# Substitutions in a nanobody modelled against a LytTR-type domain

The surface covered by the nanobody was a largely helical face of an HTH LytTR-type domain-containing protein from Prevotellaceae, together with an adjoining loop and strand. All structures and binding outcomes described here were computational predictions, and none was measured.

Target sequence: MDKKYILLSNSNTLIKIPIECLVCIMSDGSYSIVSLIDRTTYTFSFNLHSFEIFLESQLGLESQKFIRVGKSLIVNSEYIFSIDIQKQEIVLSDHEMRIKLHQKASKEALKELKSIIEESINKKRIKI

Starting nanobody sequence: EVQLVESGGGLVQAGGSLRLSCVASGITKHLSSLAWYRQPPGNERDWVATISGDKTVAADSVKGRFTVSRDNAKNTLYLQMNSLEPEDTATYYCWDYRRRIWGQGTLVTVSS

This is the structural model for those sequences.
């Protein structure tokens, strides 16, 4: 069983992150904040386009579990706890529900994300 | 409803060149992160190259031989393939990362 990870590097730092520990990446346009399952965060001067390249070039098909949400957010779909379009909110949580991360996204972005998740659920029901 | 349609595949001799196109059907002005993947006969689909914003990257196996580019006015992604080898034989697919859609593929066969 191969474990997958992503390498992130700058002039002073190298970080090797197992993909199951990566919860989300949020950007303010100039900087990106990587949030891990233990609530540790790392800030990079890369934008989300760079992170999409890093995910795809390093992980190939496995990168598909990471979903772009609007302009400012990439989420690990395995951590999605709830989507509330009216509140413009997504909640990310671990399996034990000890940690909840709240992120904002546009109604349009959340509608698209909800549709993606529902399609995945429907495919599982068809198999059952 | 957005669809991706690949074209430009065919039979080519080793050392030859080929240019693949992937056209997004439907009206979209945003081509965010687009990629080429390929599936050799009897193998899994492998990543080839990605373009996102102004940044591009290609797999080591094709670096220097393949160039990914795009024309936003035509909603078209390109793959220029030079110095083709028989191991490049595969069905080539484009992938829209944000919309999570695949094209149907275009076959490239490189003969020795």
């Amino acid at each position: 069983m191969d474990k997958k990870y992503i390498l992130l590097s700058n002039s002073n730092t190298l970080i090797k992150i197992p993909i199951e520990c990566l919860v989300c990446i949020m950007s303010d346009g100039s900087y990106s904040i990587v949030s891990l399952i233990d609530r540790t965060t790392y800030t990079f001067s890369f934008n989300l386009h760079s992170f999409e390249i890093f995910l795809e070039s390093q992980l190939g098909l496995e990168s598909q579990k990471f979903i772009r949400v609007g302009k400012s957010l990439i989420v690990n779909s395995e951590y999605i706890f709830s989507i509330d379009i009216q509140k413009q909110e997504i909640v990310l949580s671990d399996h034990e529900m000890r940690i909840k991360l709240h992120q904002k996204a546009s109604k349009e972005a959340l509608k698209e994300l909800k549709s993606i998740i529902e399609e995945s659920i429907n495919k599982k029901r068809i198999k059952i | 409803e957005v669809q991706l349609v690949e074209s430009g595949g065919g039979l080519v001799q080793a050392g030859g060149s080929l240019r693949l196109s992937c056209v997004a059907s439907g009206i979209t002005k945003h081509l965010s992160s687009l990629a080429w993947y390929r599936q050799p006969p009897g193998n899994e689909r492998d990543w080839v190259a990605t373009i996102s914003g102004d940044k591009t990257v290609a797999a080591d196996s094709v670096k220097g031989r393949f160039t990914v580019s795009r024309d936003n006015a035509k909603n078209t992604l390109y793959l220029q393939m030079n110095s083709l080898e028989p191991e490049d034989t595969a069905t080539y697919y484009c992938w829209d990362y944000r919309r999570r859609i695949w094209g149907q593929g275009t076959l490239v066969t490189v003969s020795s």

Residues were numbered sequentially along each chain, not by an antibody scheme. In the starting model, binder CDR2 lay against target His49, Ser50, Ile53 and Ser57, while CDR3 reached target Glu52, Gln64, Phe66, Arg68 and Ile116. Binder framework residues Tyr37, Trp47 and Trp102 covered target Glu56, Ser57, Gly60 and Leu61. Each variant was made from the best design so far and compared with it.

## Arg100 to Leu

For Arg100 to Leu in CDR3, predicted binding was much lower. Binder Arg100 had hydrogen-bonded to the backbone of target Gln64 and packed against Gln64 and Ile116. Leucine is shorter and has no side-chain donor, which may explain why the variant could not be placed reliably on the target.

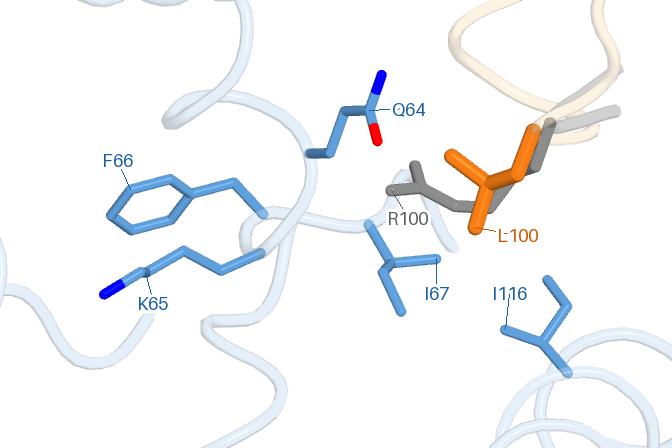
Arg100 to Leu overlaid on the earlier pose near target Gln64 and Ile116, with the old side chain gray, the new one orange and target residues blue. Dashes in these pictures mark polar contacts in a single prediction; the discussion ignores those that don't recur across predictions.

## Lys55 to His and Arg100 to Asn

With Lys55 to His in CDR2 and Arg100 to Asn in CDR3, the binder likely ranked far below the best design so far. No dependable complex emerged. Binder Lys55 had hydrogen-bonded to target Ser50 and rested on Ile53. Both substitutions shortened a long, basic side chain, and their effects could not be separated.

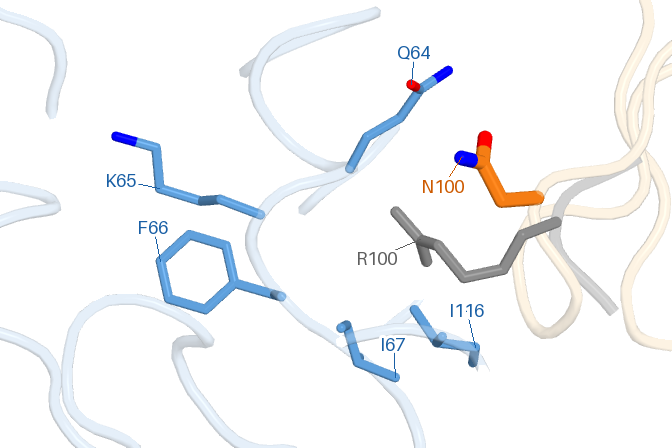
Arg100 to Asn overlaid on the earlier pose near target Gln64, Phe66 and Ile116.

## Ser33 to Tyr

Predicted affinity after Ser33 to Tyr in CDR1 stood about level with that of the best design so far. The serine had only grazed target Glu52 and Glu56, whereas the tyrosine packed against target His49, Glu52 and Ile53. The added contact brought no clear benefit, and the starting design was kept.

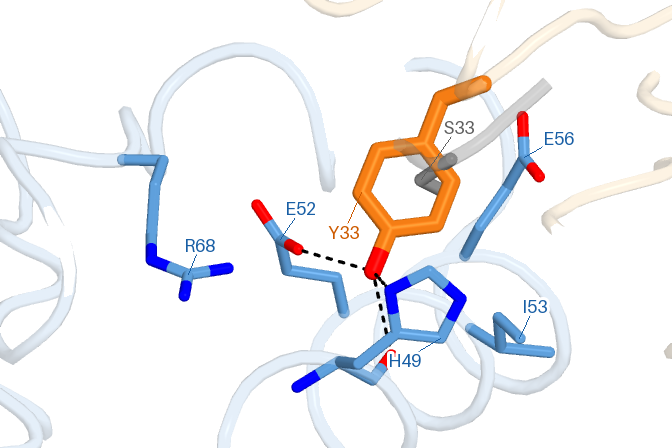
Ser33 to Tyr beside target His49, Glu52, Ile53 and Glu56.

## Thr50 to Leu

For Thr50 to Leu in CDR2, modelled binding was higher. The threonine's hydrogen bond to target Glu56 gave way to leucine packing across target Ile53, Glu56 and Ser57. Binder Tyr97 gained contact with target Ser63, while binder Val57 left target Ile53 and binder Arg98 lost its bond to target His49. Nonpolar coverage of the helix apparently outweighed these losses, and Leu50 was carried forward.

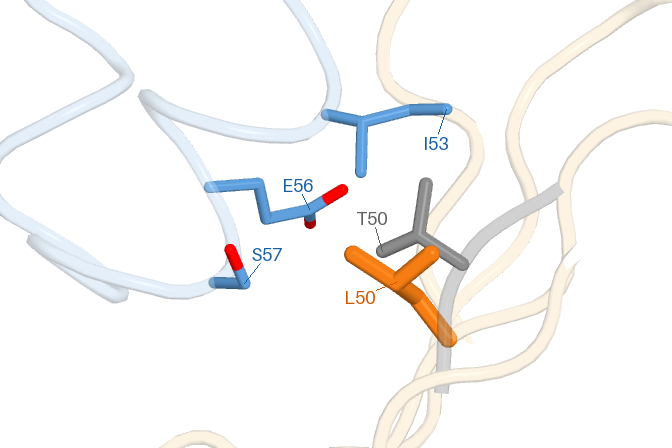
Thr50 to Leu beside target Ile53, Glu56 and Ser57.

## Tyr97 to Phe

With Tyr97 to Phe in CDR3, the binder likely ranked below the best design so far. The ring still lay against target Glu52 and Ser63, but removing the hydroxyl eliminated hydrogen bonds to the backbone of target Ser63 and Phe66. Binder Leu50 also lost contact with target Ser57. Keeping the ring near backbone polar groups without a partner for them may have been costly.

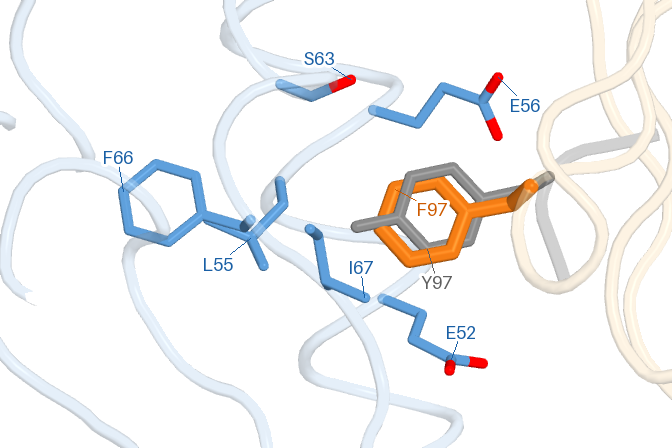
Tyr97 to Phe beside target Glu52, Ser63 and Phe66.

## Arg98 to Asn

Computed affinity after Arg98 to Asn in CDR3 stood below that of the best design so far. The arginine had packed against target Arg68 despite their like charges; asparagine only brushed target Glu52, Arg68 and Ile116. Binder Tyr97 also lost its packing and backbone bond at target Ser63. Any relief from repulsion seemed insufficient to offset the lost contacts.

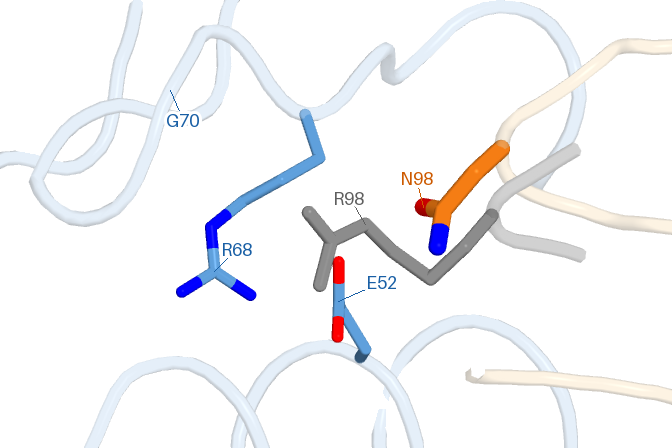
Arg98 to Asn beside target Glu52 and Arg68.

## Tyr97 to Phe and Arg100 to Ile

For Tyr97 to Phe with Arg100 to Ile, predicted binding was much lower. The model gave no trustworthy arrangement of the two proteins. The pair removed the side-chain groups through which CDR3 had bonded to the backbone of target Ser63, Gln64 and Phe66. Phe97 alone had been less damaging, suggesting that Ile100 added to the loss.

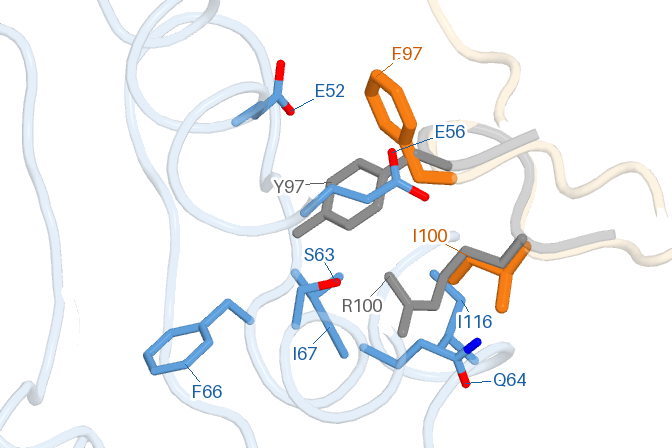
Tyr97 to Phe and Arg100 to Ile overlaid on the earlier pose near target Ser63, Gln64, Phe66 and Ile116.

## Tyr97 to Arg and Arg100 to Lys

With Tyr97 to Arg and Arg100 to Lys, the binder likely ranked below the best design so far. Binder Arg97 kept the backbone bonds to target Ser63 and Phe66 and added a bond to the Ser63 side chain, but lacked the ring's packing. Binder Lys100 made only glancing contacts around target Gln64 and Ile116, and binder Arg98 moved off target Arg68. Conserving the charge at position 100 thus did not conserve its contacts, although either substitution could have caused the decline.

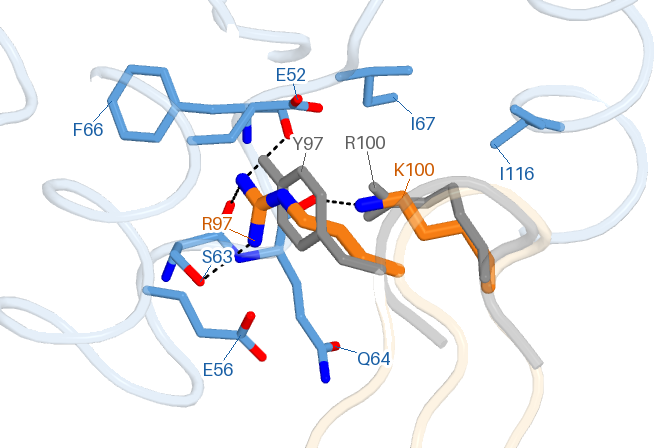
Tyr97 to Arg and Arg100 to Lys beside target Ser63, Gln64, Phe66 and Ile116.

## Ala35 to Ser and Ser52 to His

Expected affinity after Ala35 to Ser in CDR1 and Ser52 to His in CDR2 stood above that of the best design so far. Binder Ser35 hydrogen-bonded to target Glu56, which the alanine had scarcely reached. Binder His52 exchanged the serine's bond to target His49 for packing there, kept contact with Ile53 and also bonded to Glu56. Binder Tyr97 lost its contacts with target Ser63. Supplying the carboxylate with new partners plausibly helped, and both substitutions were carried forward without either being isolated.

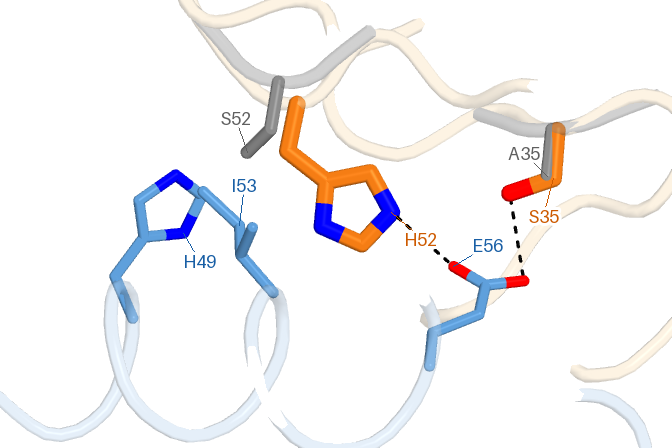
Ala35 to Ser and Ser52 to His beside target His49, Ile53 and Glu56.

## Leu50 to Val

For Leu50 to Val, computed binding was lower. Leucine had spanned target Ile53, Glu56 and Ser57, whereas valine made only marginal contact with the first two. Binder His52 also lost its bond to target Glu56. Like the original threonine, valine is short and β-branched, suggesting that reach mattered here as well as hydrophobicity.

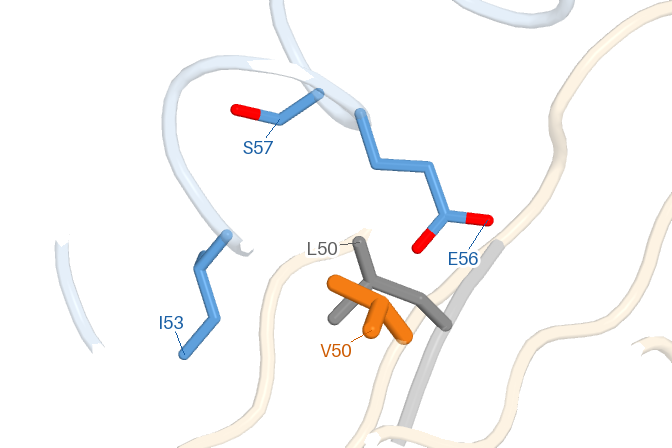
Leu50 to Val beside target Ile53, Glu56 and Ser57.

## Arg100 to Leu with Ser35, Leu50 and His52

With Arg100 to Leu in this background, the binder likely ranked far below the best design so far. Leucine retained packing on target Ile116 but lost contact with Ile67 and the backbone bond to Gln64. Binder Tyr97 gained a bond to target His49, but binder His52 disengaged from target His49 and Glu56, and binder Leu50 from target Ser57. These distant changes suggested that Arg100 helped position the whole binder.

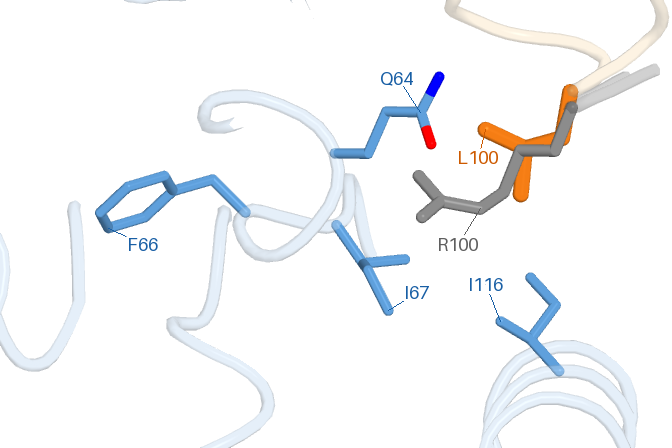
Arg100 to Leu beside target Gln64, Ile67 and Ile116.

## Ser33 to Tyr and Gly53 to Tyr

Predicted affinity after Ser33 to Tyr in CDR1 and Gly53 to Tyr in CDR2 stood above that of the best design so far. Both original residues had merely skimmed target His49. Binder Tyr53 now packed on it, while binder Tyr33 lay against target Glu52 and Glu56, hydrogen-bonding to the backbone of the former and the side chain of the latter. Binder His52 switched its bond from target Glu56 to Glu52, and binder Leu50 left target Ser57.

Both tyrosines were carried forward. Tyr33 alone had been neutral in the starting design, so the gain might have reflected Tyr53, the altered background or their combination.

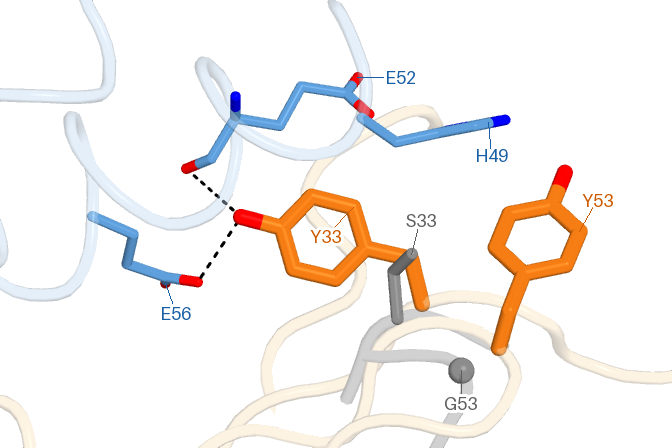
Ser33 to Tyr and Gly53 to Tyr beside target His49, Glu52 and Glu56.

## Val57 to Tyr and Tyr97 to Ala

For Val57 to Tyr in CDR2 with Tyr97 to Ala, modelled binding was lower. Binder Tyr57 packed on target Ile53, which the valine had only grazed, but binder Lys55 lost its own contact there. Binder Ala97 made no lasting contact, giving up packing on target Ser63 and the backbone bond to Phe66. Binder Tyr37 also lost a bond to the backbone of target Gly60. The decline could not be assigned to one substitution.

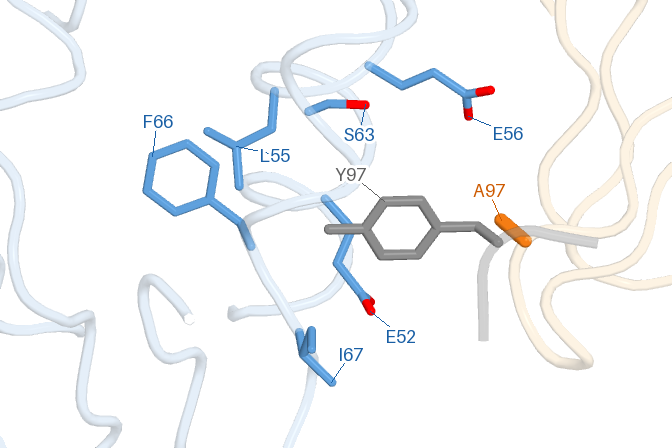
Tyr97 to Ala beside target Glu52, Ser63 and Phe66.

## Tyr97 to Val and Arg98 to Pro

With Tyr97 to Val and Arg98 to Pro, the binder likely ranked alongside the best design so far, which was retained. Binder Val97 only brushed target Glu56 in place of the tyrosine's contacts with Ser63 and Phe66. Binder Pro98 made no persistent contact, removing both a salt bridge to target Glu52 and a like-charge approach to Arg68. Reduced repulsion or a stiffer loop might have compensated, but the contacts did not explain the outcome.

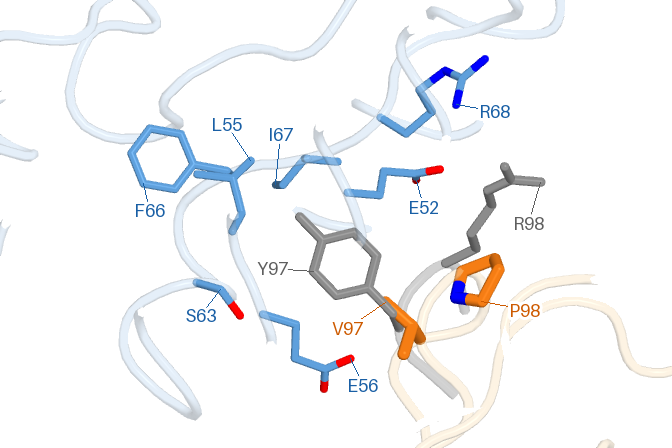
Tyr97 to Val and Arg98 to Pro beside target Glu52, Ser63, Phe66 and Arg68.

## Ser35 to Asp and Val57 to Ile

Computed affinity after Ser35 to Asp and Val57 to Ile stood far below that of the best design so far. No reliable binding mode was found. Aspartate put a negative charge where binder Ser35 had bonded to target Glu56, making repulsion a plausible cause. A contribution from binder Ile57, at a position only lightly touching target Ile53 and Ser57, could not be excluded.

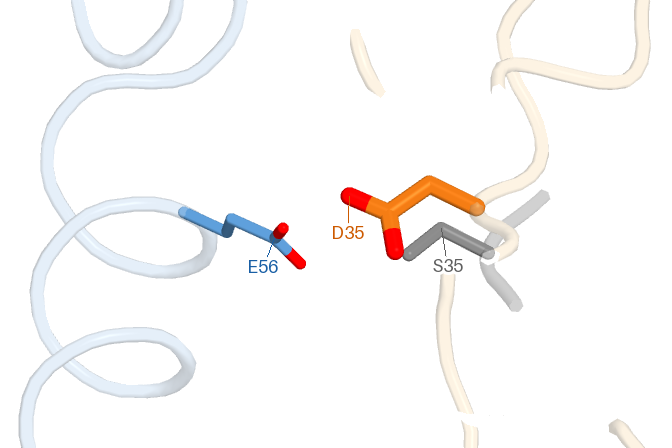
Ser35 to Asp beside target Glu56.

## Ser35 to Val and Leu50 to Pro

For Ser35 to Val with Leu50 to Pro, predicted binding was much lower. The placement of the binder became uncertain. Valine removed the hydroxyl that had bonded to target Glu56, while proline replaced the leucine covering target Ile53 and Glu56 and might have distorted the binder's strand. Either could have been responsible.

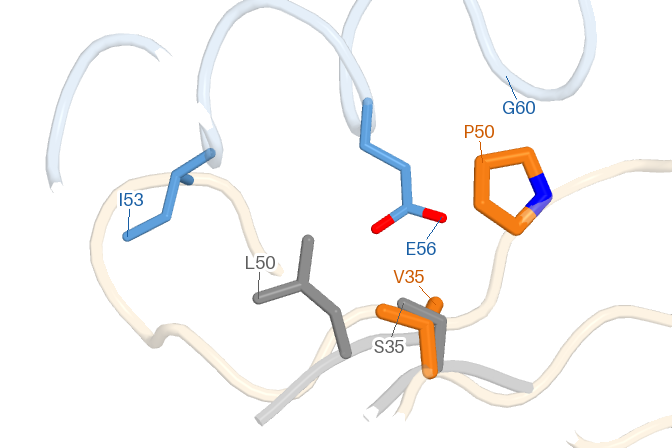
Ser35 to Val and Leu50 to Pro overlaid on the earlier pose near target Ile53 and Glu56.

## Ser35 to Lys

With Ser35 to Lys, the binder likely ranked far below the best design so far. Although lysine is complementary in charge to target Glu56, the serine's bonding partner, no convincing complex was obtained. Since alanine and serine had both been accommodated, the site probably lacked room for a long side chain.

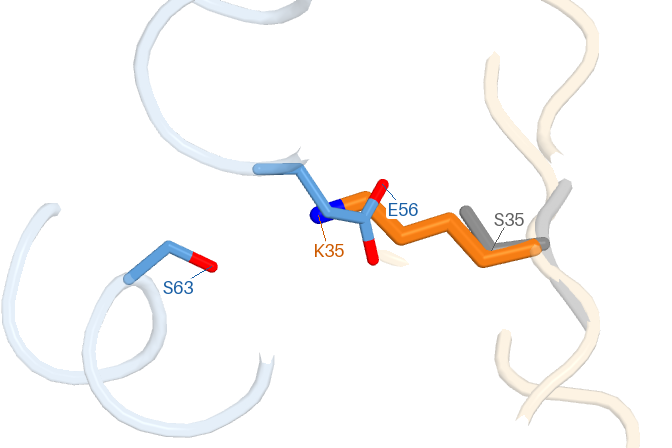
Ser35 to Lys overlaid on the earlier pose near target Glu56 and Ser63.

## Tyr33 to Arg

Expected affinity after Tyr33 to Arg stood below that of the best design so far. Arginine kept the backbone bond and packing at target Glu52, touched Ile53 and formed a salt bridge with Glu56, but no longer packed on Glu56. Binder Tyr37 and Tyr97 lost their backbone bonds to target Gly60 and Phe66, respectively. Binder His52 moved its bond from target Glu52 to His49, while binder Tyr97 gained one to target Glu52. The salt bridge apparently did not repay this rearrangement and the loss of the ring.

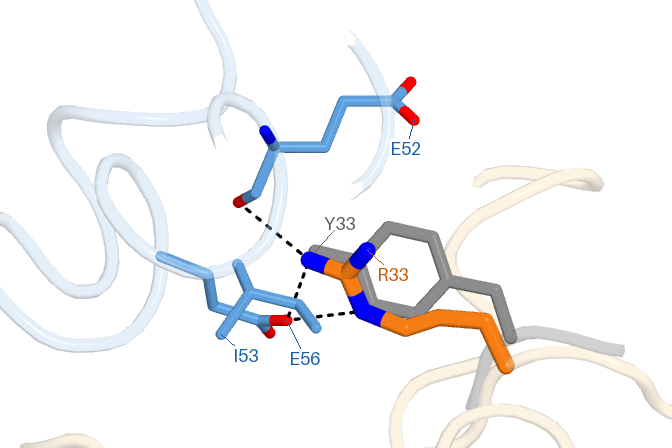
Tyr33 to Arg beside target Glu52, Ile53 and Glu56.

## Ser35 to His and Arg98 to Phe

For Ser35 to His with Arg98 to Phe, modelled binding was much lower. The complex could not be modelled with confidence. Histidine introduced a ring where binder Ser35 had bonded to target Glu56, and phenylalanine removed the salt bridge to target Glu52. That bridge had been dispensable in the Val97 and Pro98 variant, so crowding at position 35 was a reasonable, though unisolated, explanation.

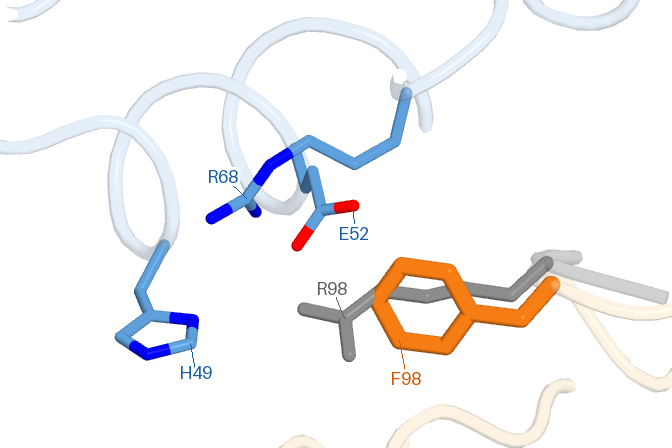
Arg98 to Phe overlaid on the earlier pose near target His49, Glu52 and Arg68.

## The resulting design and the preferences of this surface

The best design overall carried Ser33 to Tyr, Ala35 to Ser, Thr50 to Leu, Ser52 to His and Gly53 to Tyr. It was predicted to bind far better than the starting nanobody, and its interface was modelled with confidence.

Final nanobody sequence: EVQLVESGGGLVQAGGSLRLSCVASGITKHLSYLSWYRQPPGNERDWVALIHYDKTVAADSVKGRFTVSRDNAKNTLYLQMNSLEPEDTATYYCWDYRRRIWGQGTLVTVSS

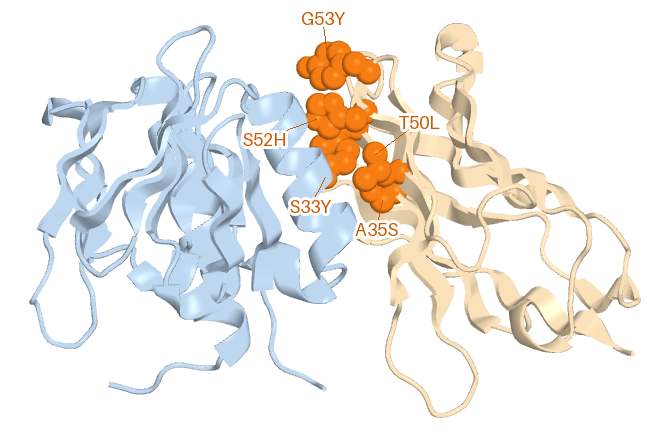
The whole final complex, with the target pale blue, the binder pale orange and side chains that differ from the start as orange spheres.

The predictions favored surrounding target Glu56 with neutral hydrogen-bond donors: a small serine at binder position 35 and tyrosines at 33 and 37. On the same helix, they favored a nonpolar side chain with the reach of leucine at binder position 50, against target Ile53, and rings at binder positions 52 and 53, against target His49. Binder Trp47, Trp95 and Trp102 supplied further packing but were never varied.

In CDR3, the predictions favored arginine at position 100, which in the final model bonded to the backbone of target Gln64 and Phe66 and packed on Gln64 and Ile116. Every variant that replaced it fared worse. Binder Tyr97 and Arg98 were each preferred to the single replacement tested, although the pair could be exchanged for valine and proline with little change.

The predictions argued against losing Arg100, shortening Leu50 or placing anything larger than serine at binder position 35. They also gave no support to adding positive charge merely to face target Glu56, where side-chain fit appeared to matter more than charge complementarity.